An arginine on a helix of the target, a bacterial DUF4258 domain-containing protein, lies between acidic side chains from the heavy and light chains of an antibody Fv.

Target: MKVTRYFEATRQRPDRSAIQDEWIQRVVRHPTAEVVQSDGRIRRWAPIVEAEGRYLRVVLLDDGETVHNAFFDRGFTP

Starting Fv: VH: QITLKESGPTLVKPTQTLTLTCTVSGFSLRIANVNWIRQPPGKALEWLGVIKRNGKKDYNAAFMSRLTITKDNSKNQVVLTMNNMDPVDTATYYCARSNSFTGGVEFTYWGQGTLVTVSS VL: DIQMTQSPSSLSASVGDRVTITCKASQDIRYWLAWYQQKPGKAPKLLIYDAKFRRTGVPDRFSGSGYGTDFTFTISSLQPEDIATYFCQQGYSSSATFGQGTKLEIK

Here is the predicted structure of the unmutated complex.
């Protein structure tokens, strides 16, 4: 899994350290929602069954491969 | 809303070349792969090939000698060309999106399909 | 090519029944197996990926299991709207292959 240095640094935060790489990969492969940002970055969301159905947001760079950010998005309305 | 739609001729004579166009909406061809898959009447689906978001292609070995897949990212179009059509090639042809990432391959969004009949 | 052998080829069951369909791969495909529903005249719809995960929006009565070569798809309580053909697909190799399908009918 390709990641940015920002992702590596923020992954160590207490609120993000429990997010599994497998979950991120599932969100990227099987999003229930997807938005392309004005800068070309890609946001994808999916609920994570292991995390009580909470929605995980993943942000990819414009290459569609490199993970920049991942966190549970409490503000997302499906 | 993510959609794919196949268009092209529905009747082709034996030996002719089939050209089908898949027009996508709700996503860019720069972020996902598009596959061609066909289903002969009453038979299993057959994967034909893929054009990846980076432009690389993979073809089913059984069809690779007469199959070409191309795309135009700016027009949101993926084109299938299949030479030397035969009545056994009569099938419903689908285009389908897959996401290229670590893990297995599955087809998350499908077009409605178009029936292509090959007969004299 | 990896061959996918699906059984049974057809199945008739009553509303409320537990329905089980199996798929066998000709070689080890780990867990890279998907299940689809296809209604007459419609495109396939992905229900289960990676052998066991339901796609979002797929009802809880649909489930999958298996690893390696032997895979199972279950409808825990059959509903009238579940009349369809169901088939598996391996995504282990770049050349995906599909099972022949199971036609499911309500008696």
């Amino acid at each position: 899994m390709k990641v940015t240095r920002y992702f590596e640094a923020t992954r160590q935060r207490p609120d993000r350290s429990a997010i599994q790489d497998e979950w991120i990969q599932r969100v990227v492969r099987h999003p229930t929602a997807e938005v392309v940002q004005s800068d070309g970055r890609i946001r994808r969301w999916a609920p994570i069954v292991e995390a009580e159905g909470r929605y995980l947001r993943v942000v990819l760079l414009d290459d569609g491969e490199t993970v920049h950010n991942a966190f549970f998005d409490r503000g997302f309305t499906p | 809303q993510i959609t794919l739609k196949e268009s092209g001729p529905t009747l082709v004579k034996p030996t002719q070349t089939l050209t089908l166009t898949c027009t996508v909406s709700g996503f860019s061809l720069r972020i996902a792969n598009v596959n061609w898959i066909r289903q002969p009447p009453g038979k299993a689906l057959e994967w034909l090939g893929v054009i990846k978001r980076n432009g690389k292609k993979d073809y089913n070995a059984a069809f690779m000698s007469r199959l070409t897949i191309t795309k135009d990212n700016s027009k949101n179009q993926v084109v299938l060309t299949m030479n030397n059509m035969d009545p056994v090639d009569t099938a419903t042809y689908y285009c389908a999106r897959s996401n290229s990432f670590t893990g297995g391959v599955e087809f998350t969004y499908w077009g409605q399909g178009t029936l292509v009949t090959v007969s004299s | 090519d990896i061959q996918m052998t699906q059984s049974p080829s057809s199945l008739s069951a009553s509303v409320g029944d537990r329905v089980t369909i199996t798929c066998k791969a000709s070689q080890d495909i780990r867990y890279w197996l998907a299940w689809y529903q296809q209604k007459p005249g419609k495109a396939p719809k992905l229900l289960i990926y990676d052998a066991k995960f339901r796609r979002t929006g797929v009802p809880d009565r649909f489930s999958g299991s298996g690893y390696g070569t032997d895979f199972t798809f279950t409808i825990s309580s059959l509903q009238p709207e579940d009349i369809a053909t169901y088939f598996c697909q391996q995504g282990y190799s770049s050349s995906a292959t599909f099972g022949q399908g199971t036609k499911l009918e309500i008696k």

Every structure and effect described here comes from computational prediction, not measurement. Antibody residues are marked heavy or light and numbered sequentially along each chain; unmarked residues are the target's. Each design is built on and compared with the template, the best design so far.

## Design 1

Light F53Y leaves predicted binding essentially unchanged. In CDR-L2, the phenylalanine grazes E22, whereas tyrosine rests against it. The closer contact apparently adds little, and the template stays.

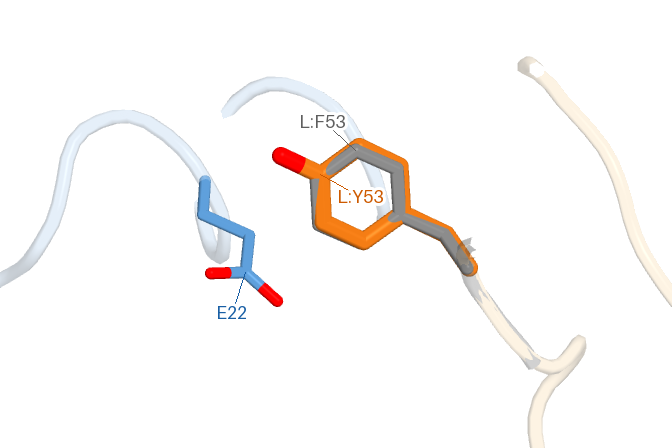
Light F53Y near E22, with the old side chain gray, the new one orange and target residues blue. Only one of the repeated predictions is pictured each time, with dashes for its possible hydrogen bonds; the text follows the consensus of the predictions, so the two can differ.

## Design 2

Light D50Y with light F53L, both in CDR-L2, is disfavored by the calculation. The aspartate's salt bridge to R29 is removed, along with the ring near E22. The variant cannot be placed reliably; lost charge pairing is a plausible cause, but neither replacement is isolated.

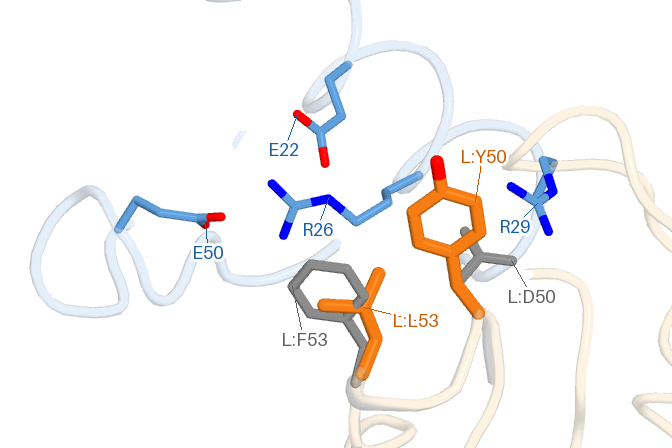
Light D50Y and F53L overlaid on the template's pose, with E22, R26, R29 and E50.

## Design 3

Heavy R53E with heavy E106R is expected to reduce affinity. In the template, heavy R53 in CDR-H2 hydrogen-bonds to the D63 backbone, while heavy E106 in CDR-H3 forms a salt bridge with R29 and hydrogen-bonds to H30. No dependable pose emerges, possibly because both reversals would bring like charges together.

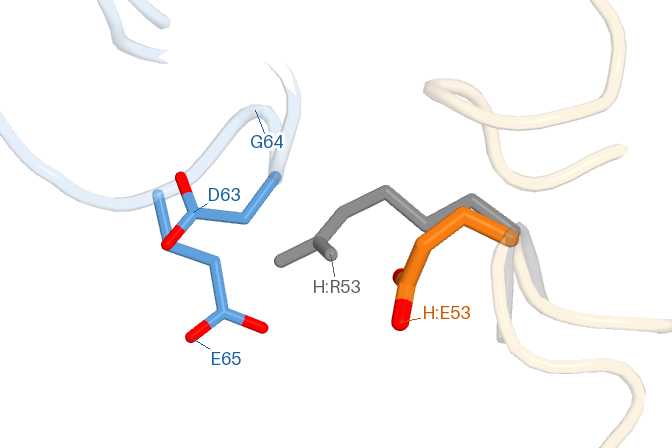
Heavy R53E overlaid on the template's pose, with D63, G64 and E65.

## Design 4

With heavy N99T and G104V in CDR-H3, predicted binding is improved. Threonine gives up the asparagine's hydrogen bond to the R29 backbone, and valine, like glycine, only brushes R29. Elsewhere, heavy R53 settles against D63. These contacts do not readily explain the gain. Both replacements enter the template.

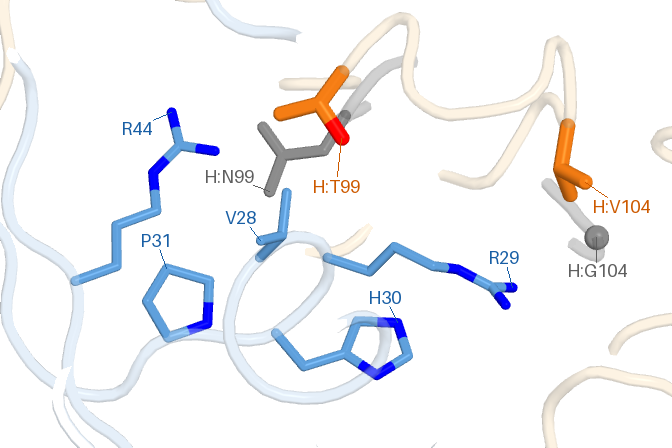
Heavy N99T and G104V with V28, R29, H30, P31 and R44.

## Design 5

Heavy V104I, heavy Y109F and light T56E together are computed to be about neutral. In CDR-H3, isoleucine lies more fully against R29, while phenylalanine loses the tyrosine's hydrogen bond to the P31 backbone. In CDR-L2, glutamate keeps the P47 contact and adds T32. Gains and losses may cancel, or each may matter little. None is retained.

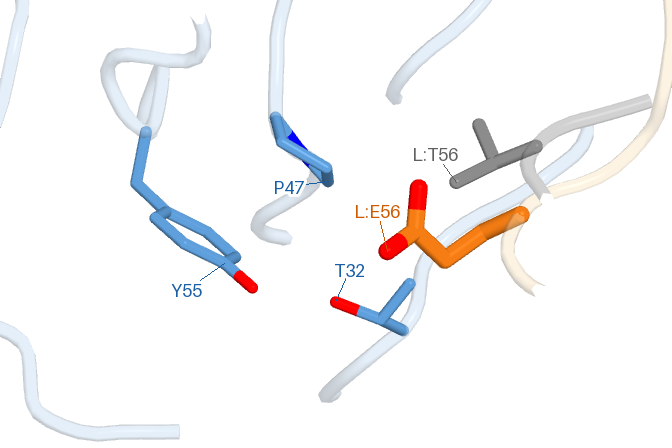
Light T56E with T32, P47 and Y55.

## Design 6

Heavy T102M is expected to enhance affinity and joins the template. Threonine at this CDR-H3 position scarcely reaches Q25. The longer, flexible methionine packs against that helix residue, probably burying more surface.

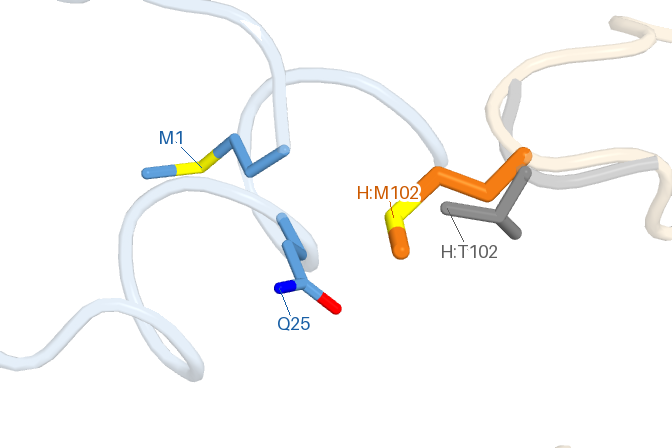
Heavy T102M with M1 and Q25.

## Design 7

Heavy I31W with heavy F101R makes predicted binding much weaker. In the template, the CDR-H1 isoleucine fits against E34, V36 and I42 on the strands, and the CDR-H3 phenylalanine against Q25, V28, R29 and E65. The variant's placement is uncertain. Tryptophan may crowd the strands, and arginine would put positive charge beside R29; either could be responsible.

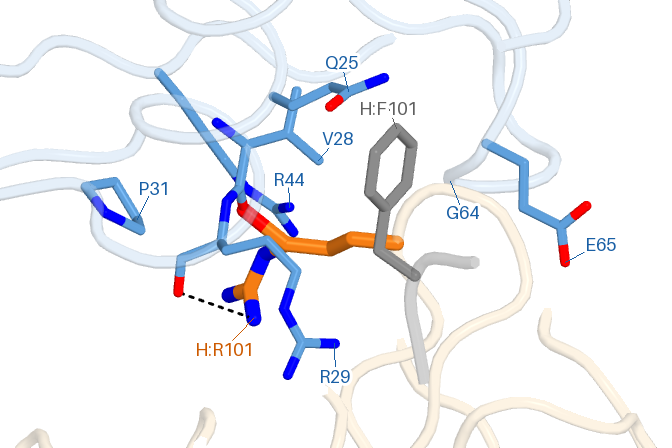
Heavy F101R amid target residues including Q25, V28, R29 and E65.

## Design 8

Heavy Y109N in CDR-H3 has little effect on predicted binding. The hydrogen bond to the P31 backbone disappears, and asparagine finds no lasting partner. New contacts elsewhere may compensate: the heavy I31 backbone hydrogen-bonds to R44, and light F53 meets R26. The template keeps tyrosine.

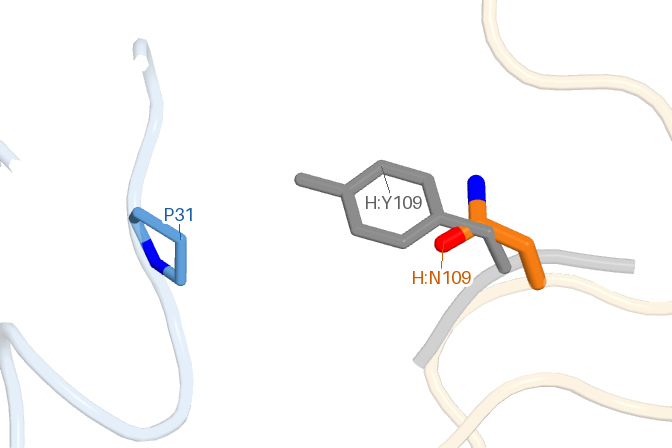
Heavy Y109N with P31.

## Design 9

Heavy T99N is strongly favored by the calculation and is carried forward. Where threonine only skims R29, the restored asparagine lies against it and hydrogen-bonds to its backbone, probably because the amide reaches farther than the hydroxyl. Heavy F101 also gains contact with M1, light F53 with R26, and the heavy I31 backbone with R44, although heavy Y109 loses its bond to P31. This suggests that design 4 owes its gain to heavy G104V.

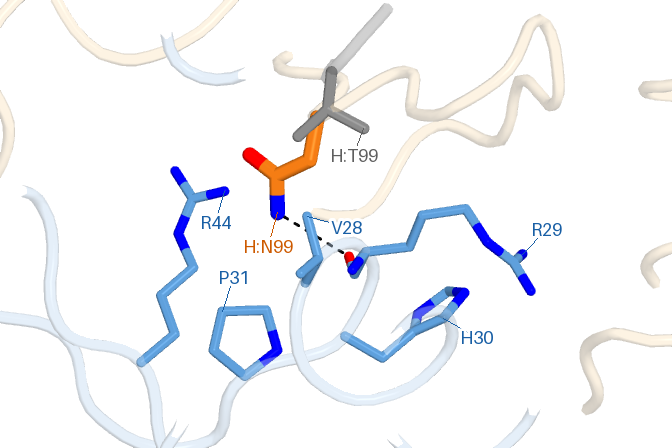
Heavy T99N with V28, R29, H30, P31 and R44.

## Design 10

Heavy N99A with light F53D is computed to be highly unfavorable. Alanine has no amide to bond with the R29 backbone, and aspartate substitutes a small charged group for a ring resting on R26 and V49. Both losses may contribute, though the variant yields no trustworthy pose.

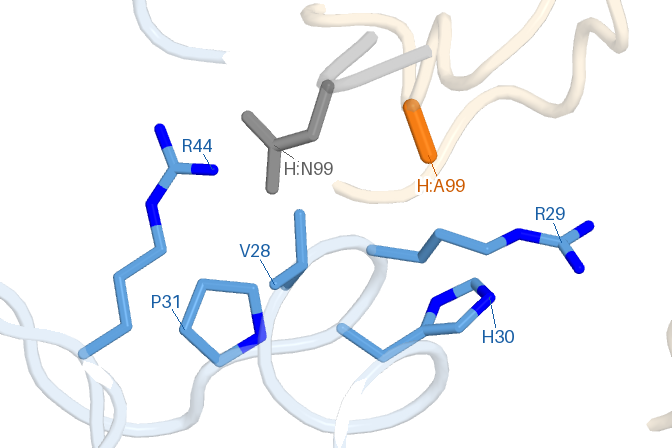
Heavy N99A with V28, R29, H30, P31 and R44.

## Design 11

After heavy T108S, predicted binding is about the same. This CDR-H3 threonine makes only glancing contact with R29 and H30, and serine makes no consistent contact, so the methyl group seems dispensable. The template is unchanged.

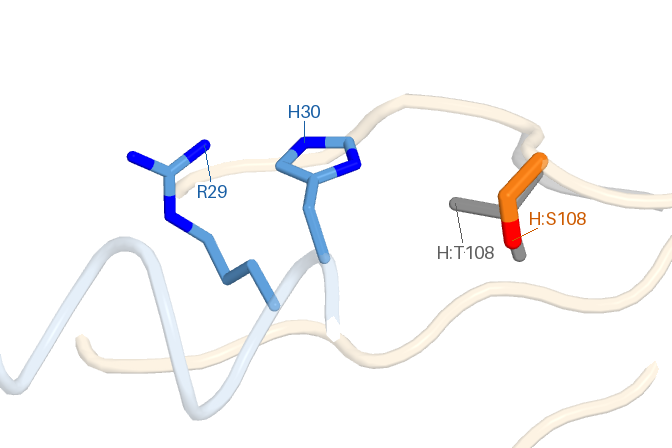
Heavy T108S with R29 and H30.

## Design 12

Heavy F27W, light Y31R and light F53Y together give stronger predicted binding, and all enter the template. The CDR-H1 tryptophan, like phenylalanine, hardly meets E34. The CDR-L1 arginine lies closer to E22 than tyrosine does and offers a complementary charge. Light Y53 keeps the ring's contacts with R26 and V49, rests on E50, and hydrogen-bonds to E22 and E50. Light F53Y alone is neutral in design 1, so the gain may depend on its companions or on the newer template.

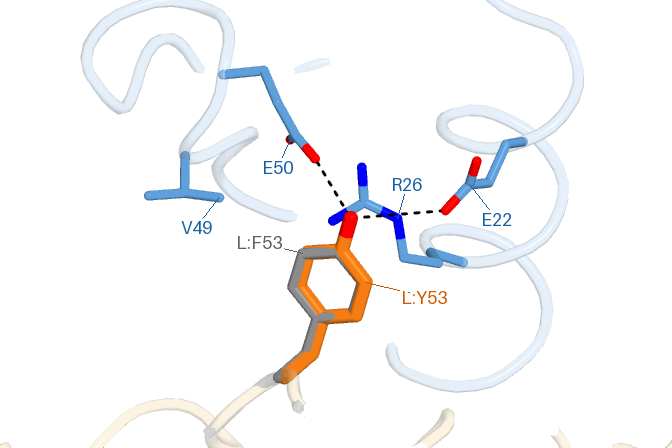
Light F53Y with E22, R26, V49 and E50.

## Design 13

Heavy E106Y is expected to reduce affinity sharply. Tyrosine still lies against H30, but the salt bridge to R29 and the hydrogen bond to H30 are gone. Packing alone apparently cannot replace the carboxylate.

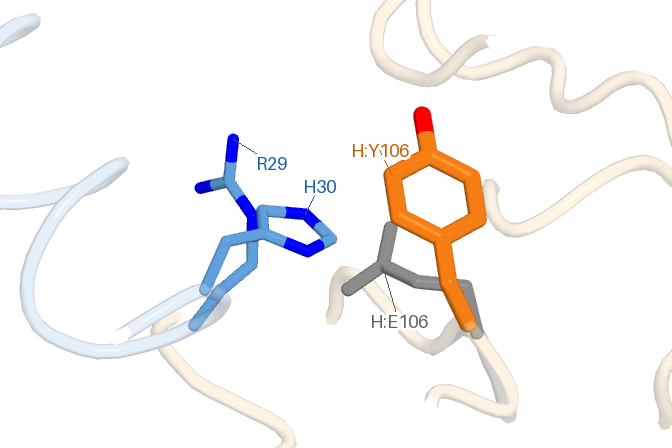
Heavy E106Y with R29 and H30.

## Design 14

Heavy V104W, heavy T108Y and light Y49S together are strongly disfavored by the calculation. In the template, the valine sits against R29, the threonine borders R29 and H30, and the light framework tyrosine covers R26 and H30. Large rings may crowd R29 while serine leaves a gap, but without a reliable pose or separate replacements the cause is unresolved.

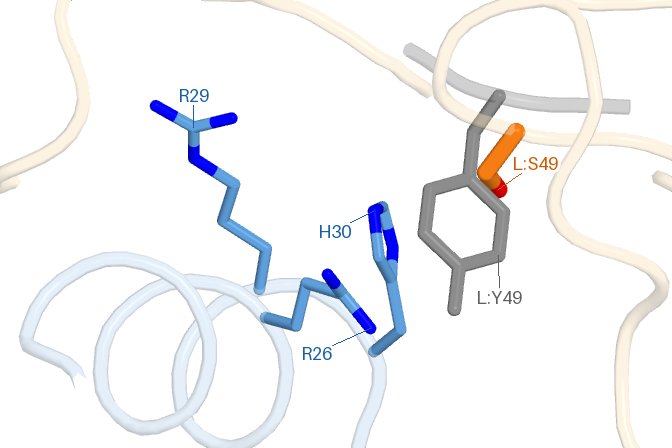
Light Y49S with R26, R29 and H30.

## Design 15

With heavy N99T alone, predicted binding is reduced. Threonine loses the hydrogen bond to the R29 backbone and only grazes V28, R29 and R44, while heavy F101 loses contact with M1. This agrees with design 9, and the template keeps asparagine.

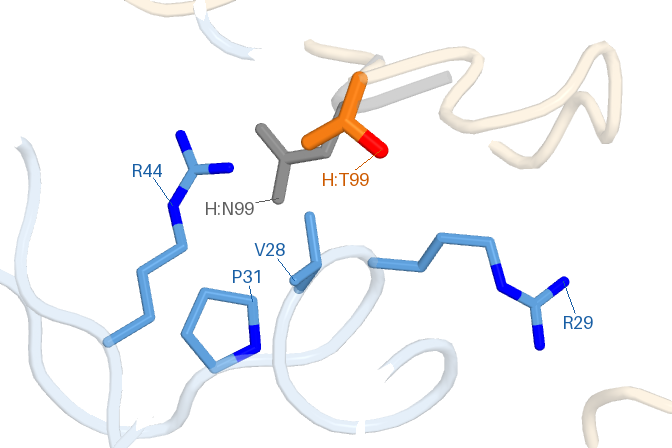
Heavy N99T with V28, R29, P31 and R44.

## The resulting interface

Design 12 is the best overall, with a confidently modelled interface and much stronger predicted binding than the start. It carries heavy F27W, T102M and G104V, and light Y31R and F53Y.

Final Fv: VH: QITLKESGPTLVKPTQTLTLTCTVSGWSLRIANVNWIRQPPGKALEWLGVIKRNGKKDYNAAFMSRLTITKDNSKNQVVLTMNNMDPVDTATYYCARSNSFMGVVEFTYWGQGTLVTVSS VL: DIQMTQSPSSLSASVGDRVTITCKASQDIRRWLAWYQQKPGKAPKLLIYDAKYRRTGVPDRFSGSGYGTDFTFTISSLQPEDIATYFCQQGYSSSATFGQGTKLEIK

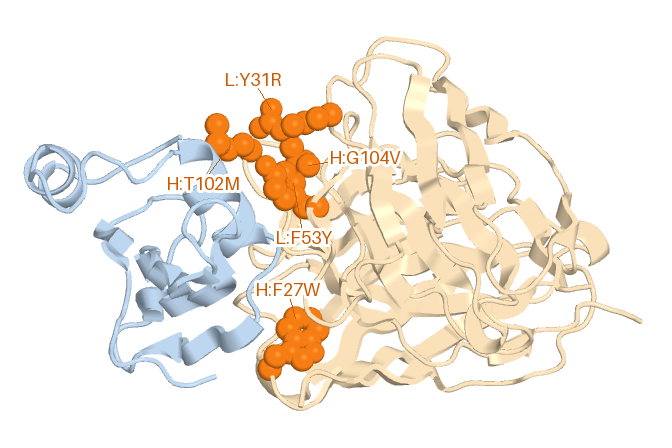
The final complex, with the target pale blue, the antibody pale orange and side chains differing from the start as orange spheres.

The predictions favor a binder that surrounds R29, with acidic side chains at heavy 106 and light 50 for its charge and asparagine at heavy 99 for its backbone. Along the helix, they favor methionine at heavy 102 against Q25, phenylalanine at heavy 101, a medium aliphatic side chain at heavy 104, and aromatic rings at light 49 and 53. Heavy I31 covers the strands, while light R31 and Y53 meet the acidic E22. The preferences at heavy 99, 102 and 106 rest on single replacements; the others are inferred from combinations.

Heavy 108 and 109 tolerate smaller polar residues. The predictions argue against removing the acids beside R29 or shortening heavy 99, and, less certainly, against positive charge at heavy 101, stripping the light chain's rings from R26 and H30, or adding bulky rings at heavy 31, 104 or 108.